Engineer: The target is a STAS domain-containing protein from Brachyspira.
Target sequence: MIDCSFEINYLIKEDSVMVLYLKKNICLESLPKIKDIMFEYLSKGINNIILNLSECSFIERDIWNYFIDFKKELNNDCYGDIVLSNMNGIVQMDYDLMELSNSIESFESLNDALYNFGIFNHTKSA
Starting nanobody, numbered sequentially from its first residue: QVQLQESGGGLVQPGGSLRLSCAASGDFSGIHVKGWYRQAPGHQRELVAVKISVGMTYYTESVKGRFTISRDNARKMVYLQMNSLKPEDTAVYYCNAVRFPSRGSSDGNEPYWGQGTQVTVSS
Every structure here is modelled and every effect on binding is a computed interface score; nothing has been measured. The first candidate carries T57E. What does T57 do beforehand?

Analyst: T57 sits in the binder's CDR2 and has no steady contact with the target. The substitution is predicted to strengthen binding, so T57E becomes the current lead. The contacts hardly explain it: E57 only grazes the target's F39, and the neighbouring I52 loses its contact with the target's D77. One possible reason is charge, since the target's K35 lies close by, against the binder's Y58, and could favor an acid in this area.

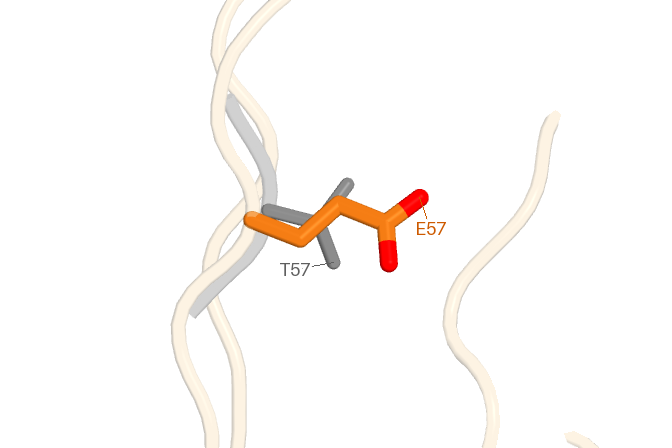
Close-up of T57E, with the old side chain in gray and the new one in orange; target residues would be blue, but none is close enough to be drawn. Only one of the repeated predictions is pictured each time, with dashes for its possible hydrogen bonds; the text counts only contacts that most of the models share.

Engineer: Next is S102D, in CDR3. What is S102 touching?

Analyst: Very little: S102 makes slight contact with the target's Y79. Swapping it for aspartate is expected to be neutral, and the current lead stays as it is. D102 does rest more firmly against Y79, but an acid probably gains little from lying against an aromatic ring.

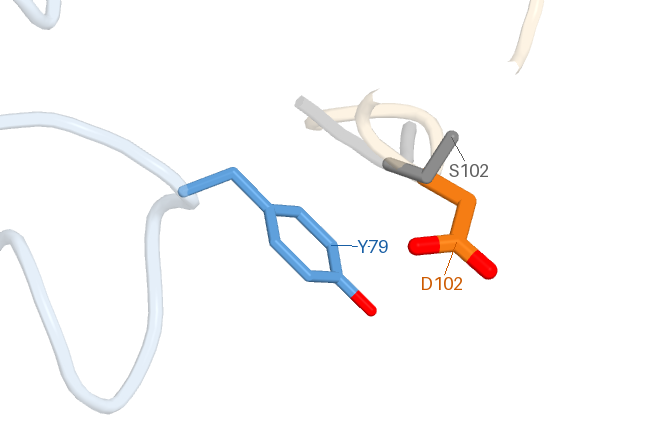
Close-up of S102D, with the target's Y79 drawn.

Engineer: Now two substitutions together: H32N in CDR1 and S102P in CDR3. What do the old residues contribute?

Analyst: H32 lies against the target's D77, and S102 has only that slight contact with Y79. The pair is predicted to strengthen binding, and both substitutions are carried forward. N32 still touches D77 and now its side chain also hydrogen-bonds to the D77 backbone. P102 sits against Y79, and the binder's M56 gains a hydrogen bond from its own backbone to the target's E73. Proline may suit the tyrosine ring better than a polar side chain does, but nothing here separates the two substitutions.

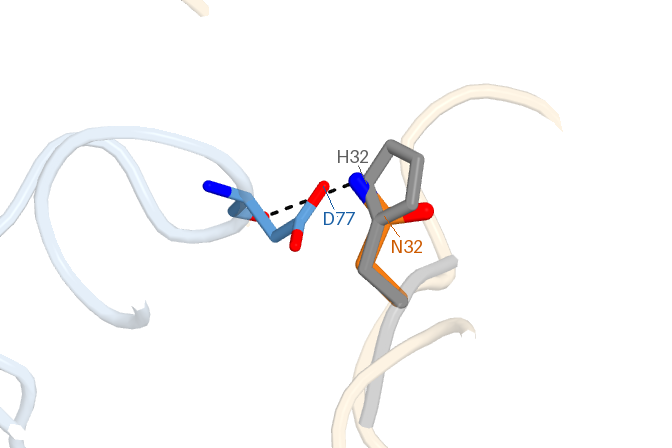
Close-up of H32N, with the target's D77 drawn.

Engineer: The next candidate pairs I52V with Y58H, both in CDR2. Where do those residues sit?

Analyst: I52 is in the middle of the interface, against the target's F39, L42 and E73. Y58 lies along K35, D36 and F39 and hydrogen-bonds to D36. Together the substitutions are predicted to weaken binding, so neither is kept. H58 holds every one of the tyrosine's contacts, while V52 keeps only F39, and M56 loses its backbone hydrogen bond to E73. That points toward position 52, where the smaller valine likely fills less of the space, though the pair was not split.

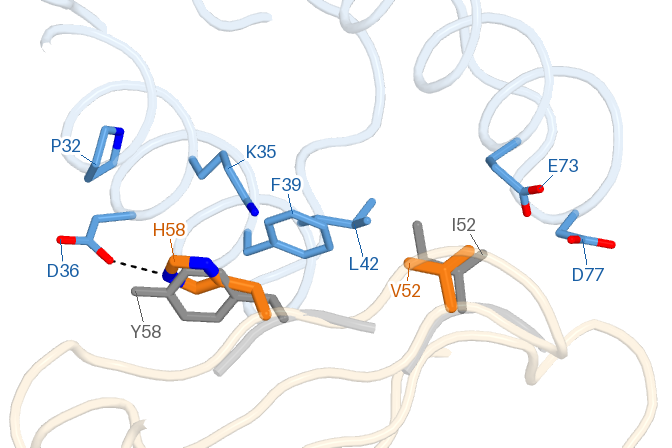
Close-up of I52V and Y58H, with the target's P32, K35, D36, F39, L42, E73 and D77 drawn.

Engineer: What about I52S combined with N32H, which puts the original histidine back?

Analyst: The old residues are I52, against F39, L42 and E73, and N32, which touches D77 and hydrogen-bonds to its backbone. This candidate is expected to hurt binding badly, and the current lead stands. H32 makes the same contacts as N32, so the visible change is at 52: S52 hydrogen-bonds to E73 but leaves F39 and L42. Nearby, S53 gains a hydrogen bond to D77, while Y37 loses one to the target's S43. A small polar side chain probably cannot replace greasy contact with F39 and L42, although the two substitutions came together.

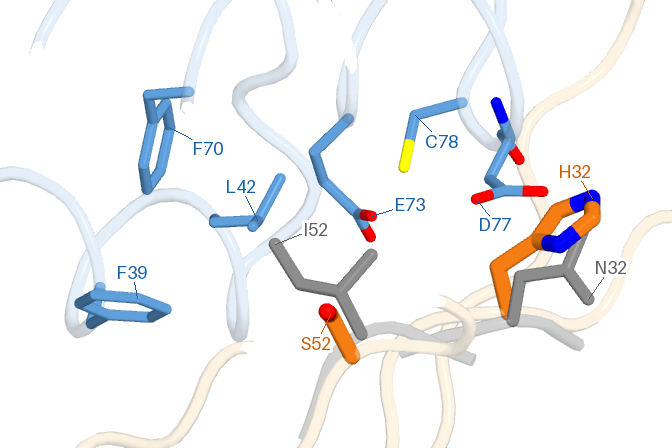
Close-up of I52S and N32H, with the target's F39, L42, F70, E73, D77 and C78 drawn.

Engineer: Then E57T, a return to the starting residue, alongside Y58N?

Analyst: E57 has no steady contact in the current lead. Y58 touches K35, D36 and F39 and hydrogen-bonds to D36. The combination is predicted to weaken binding and is set aside. T57 merely grazes F39. N58 keeps the hydrogen bond to D36 and the contacts with K35 and F39, but no longer lies against D36. Losing the acid at 57 fits the gain predicted when it was introduced alone; whether N58 adds to the harm cannot be told from this pair.

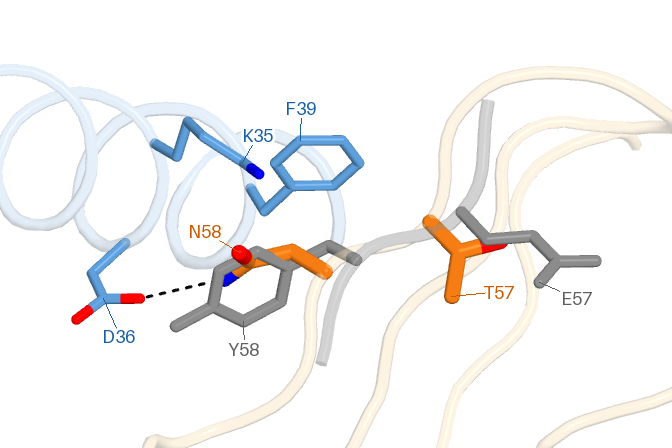
Close-up of Y58N and E57T, with the target's K35, D36 and F39 drawn.

Engineer: Here is a single substitution, I52H. Does a larger polar side chain work there?

Analyst: The isoleucine it replaces touches F39, L42 and E73. On its own, I52H is predicted to weaken binding severely, and it is dropped. The model does not place H52 reliably, so its contacts cannot be read. The likely reason is polarity: histidine is a poor substitute for a greasy side chain facing F39 and L42.

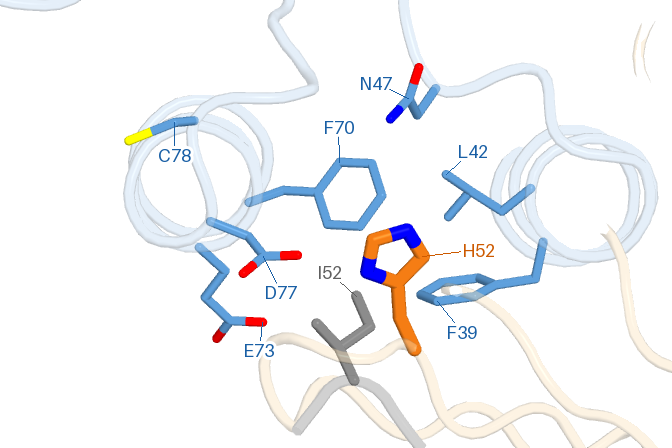
Close-up of I52H, with the target's F39, L42, N47, F70, E73, D77 and C78 drawn.

Engineer: R103V swaps a charged CDR3 residue for a greasy one. What is the arginine doing?

Analyst: R103 has only light contact with the target's Y79 and G80. The predictions show no real difference after the substitution, so the arginine stays in the current lead. V103 settles against Y79 but no longer reaches G80. With so little contact to begin with, there was probably not much to lose at this edge.

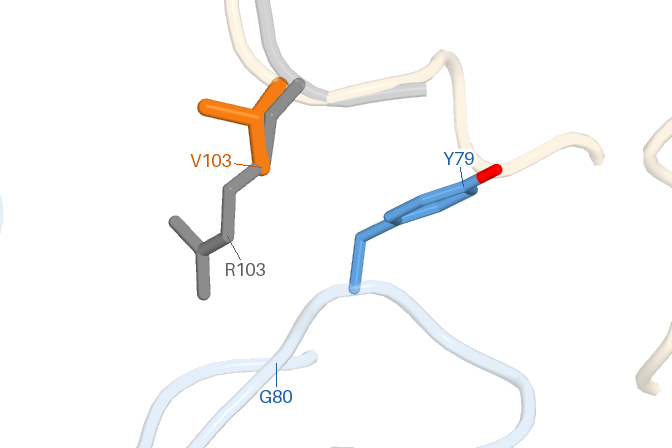
Close-up of R103V, with the target's Y79 and G80 drawn.

Engineer: The next candidate has G55A in CDR2 and P102S in CDR3. What is at stake?

Analyst: G55 brushes the target's E73, and P102 lies against Y79. Together the substitutions are expected to hurt binding badly, and neither is carried forward. S102 still touches Y79, while A55 has no steady contact. The other losses are in CDR2: I52 leaves E73, S53 no longer lies against D77, and M56 gives up its backbone hydrogen bond to E73, though S53 gains one to that residue. Even an added methyl group at 55 may disturb this loop, but the pair leaves the cause open.

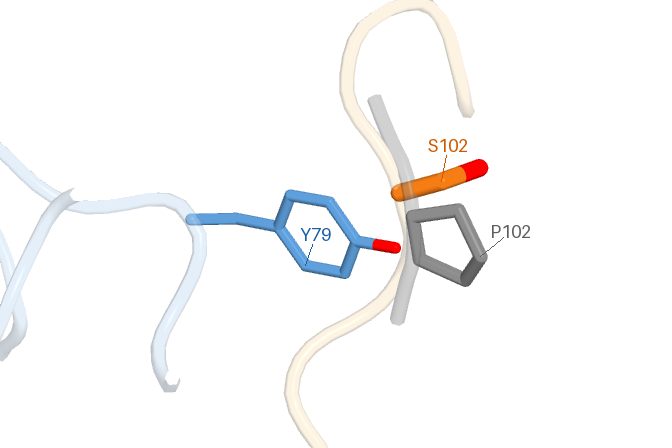
Close-up of P102S, with the target's Y79 drawn.

Engineer: M56Y puts an aromatic ring in CDR2. What would it replace?

Analyst: M56 has one of the broadest footprints in the binder: it touches F39, Y66, D69, F70 and E73, and its backbone hydrogen-bonds to E73. This single substitution is predicted to weaken binding greatly, so methionine remains. Y56 touches only F39 and E73, and the backbone hydrogen bond is gone. I52 picks up contact with D77, which does not make up for it. The bulky ring probably does not fit where methionine does.

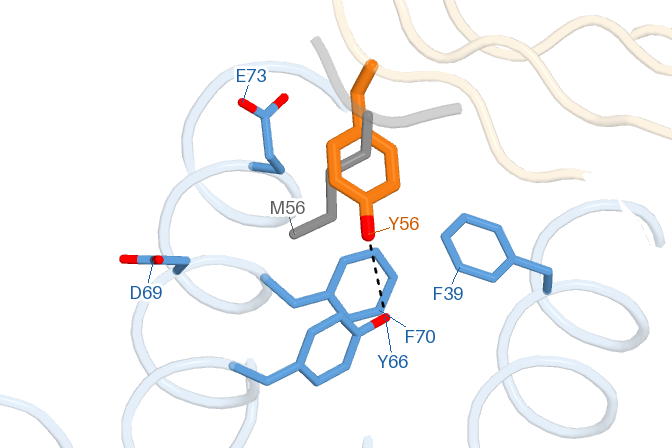
Close-up of M56Y, with the target's F39, Y66, D69, F70 and E73 drawn.

Engineer: If the ring is too bulky, consider M56N, here joined by V33T in CDR1.

Analyst: M56 has the broad contacts just described, and V33 lies against L42. The pair is expected to hurt binding badly, and the current lead is unchanged. T33 still touches L42. N56 hydrogen-bonds to E73 but loses F39, Y66, D69 and F70, and N32 no longer lies against D77. A short polar side chain likely gives up too much greasy contact at 56, though V33T may share the blame.

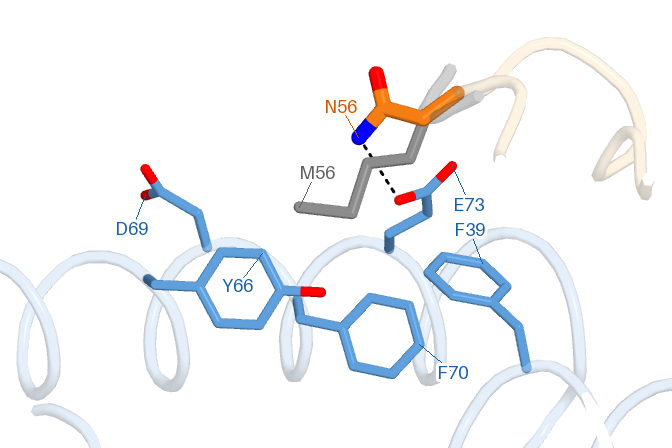
Close-up of M56N, with the target's F39, Y66, D69, F70 and E73 drawn.

Engineer: Now G55L with P101V. Do those residues touch much?

Analyst: No. G55 brushes E73, and P101, in CDR3, has slight contact with Y79. Binding is predicted to stay about the same, so neither substitution is adopted. L55 finds no steady contact and V101 grazes Y79 as the proline did. M56 loses its backbone hydrogen bond to E73 and S53 its contact with D77, while R103 reaches the target's F117. These small losses and gains may offset each other.

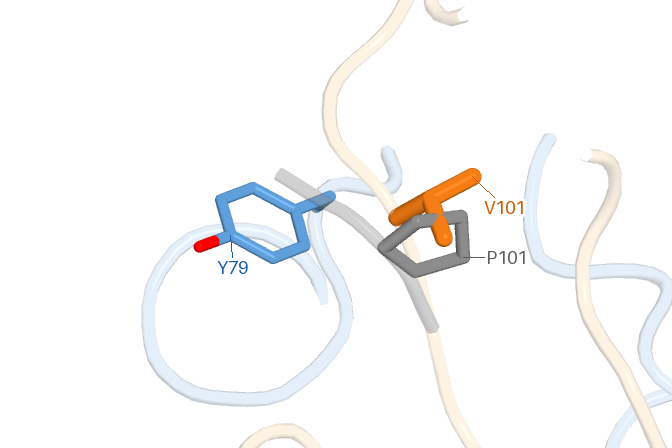
Close-up of P101V, with the target's Y79 drawn.

Engineer: Y58N comes back, this time with V54G. What do the two residues do in the current lead?

Analyst: V54, in CDR2, has no steady contact. Y58 touches K35, D36 and F39 and hydrogen-bonds to D36. This pairing is predicted to strengthen binding, and both substitutions join the current lead. The backbone of G54 now hydrogen-bonds to D77, and I52 also reaches D77. N58 keeps its hydrogen bond to D36 and its contacts with K35 and F39. In exchange, S53 leaves D77 and M56 leaves F39. Glycine, having no side chain, may let the loop come closer, but the credit belongs to the pair.

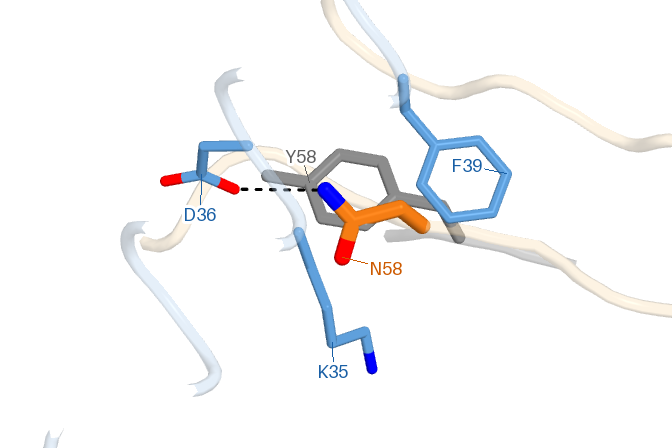
Close-up of Y58N, with the target's K35, D36 and F39 drawn.

Engineer: With that loop changed, is I52A tolerated, together with P102V?

Analyst: I52 now touches F39, L42, F70, E73 and D77, and P102 lies against Y79. The candidate is predicted to weaken binding sharply, and it is rejected. V102 keeps Y79, but A52 retains only E73. The backbone hydrogen bonds from G54 to D77 and from M56 to E73 disappear, despite new contacts from S53 to E73 and D77. Alanine is probably too small to fill isoleucine's place, though P102V is not cleared.

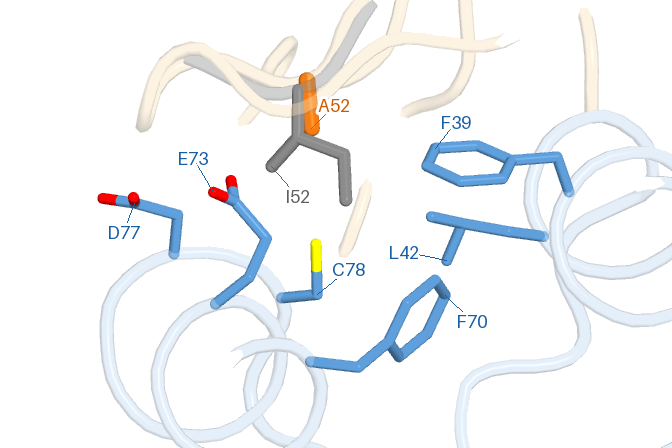
Close-up of I52A, with the target's F39, L42, F70, E73, D77 and C78 drawn.

Engineer: And I52T with E57M?

Analyst: I52 has the same five contacts, and E57 grazes K35 and F39. Together these substitutions are expected to hurt binding badly, so the current lead is kept. Neither new side chain is placed reliably, so no contacts can be read. Threonine's added polarity at 52 and the lost charge at 57 are both plausible reasons.

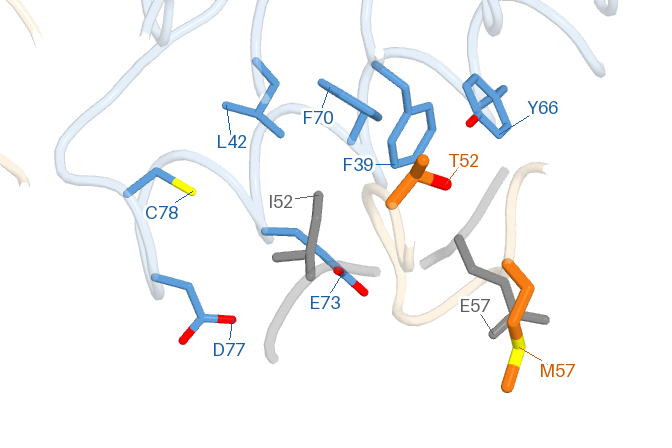
Close-up of I52T and E57M, laid onto the earlier design's pose, with the target's F39, L42, Y66, F70, E73, D77 and C78 drawn.

Engineer: Which design comes out best overall?

Analyst: The one carrying H32N, V54G, T57E, Y58N and S102P. Its binding is predicted to be far stronger than the starting design's.
Best design: QVQLQESGGGLVQPGGSLRLSCAASGDFSGINVKGWYRQAPGHQRELVAVKISGGMENYTESVKGRFTISRDNARKMVYLQMNSLKPEDTAVYYCNAVRFPPRGSSDGNEPYWGQGTQVTVSS

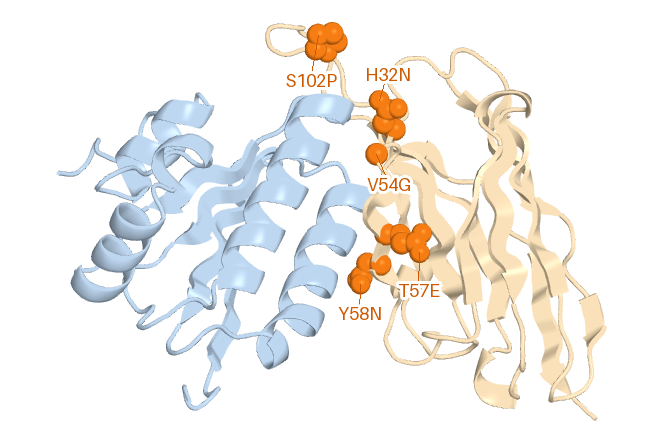
The whole final complex, with the target in pale blue, the binder in pale orange and the side chains that differ from the start as orange spheres.

Engineer: So what does this target want from a binder?

Analyst: Above all, the predictions favor a greasy center in CDR2. Position 52 wants isoleucine, facing F39, L42 and F70. Valine, serine, histidine, alanine and threonine all came with weaker predicted binding, though only histidine was tried alone. Position 56 wants methionine, reaching Y66, D69, F70 and E73. Tyrosine alone is predicted to be much worse, and asparagine fared badly alongside V33T.

Around that center, polar groups suit the helix and loop edges. At 32, asparagine's side chain bonds to the D77 backbone; histidine can too, so the preference for asparagine is tentative. At 58, asparagine or tyrosine can hydrogen-bond to D36. Glutamate is favored over threonine at 57, perhaps because of K35. Glycine at 54 is favored only in combination with Y58N.

CDR3 is more forgiving where it meets Y79: serine and aspartate score alike at 102, as do arginine and valine at 103. Proline at 102 is part of the best design, but its own share is unproven. F100 against L42 and C78, and N96 and N109 bonding to the backbones of S43 and G45, were never varied; their contacts suggest keeping them.

What to avoid is small or polar side chains at 52, and a bulky ring or a short polar group at 56. Position 55 calls for caution: alanine appeared in a much weaker candidate, leucine in a neutral one, and neither was tested alone.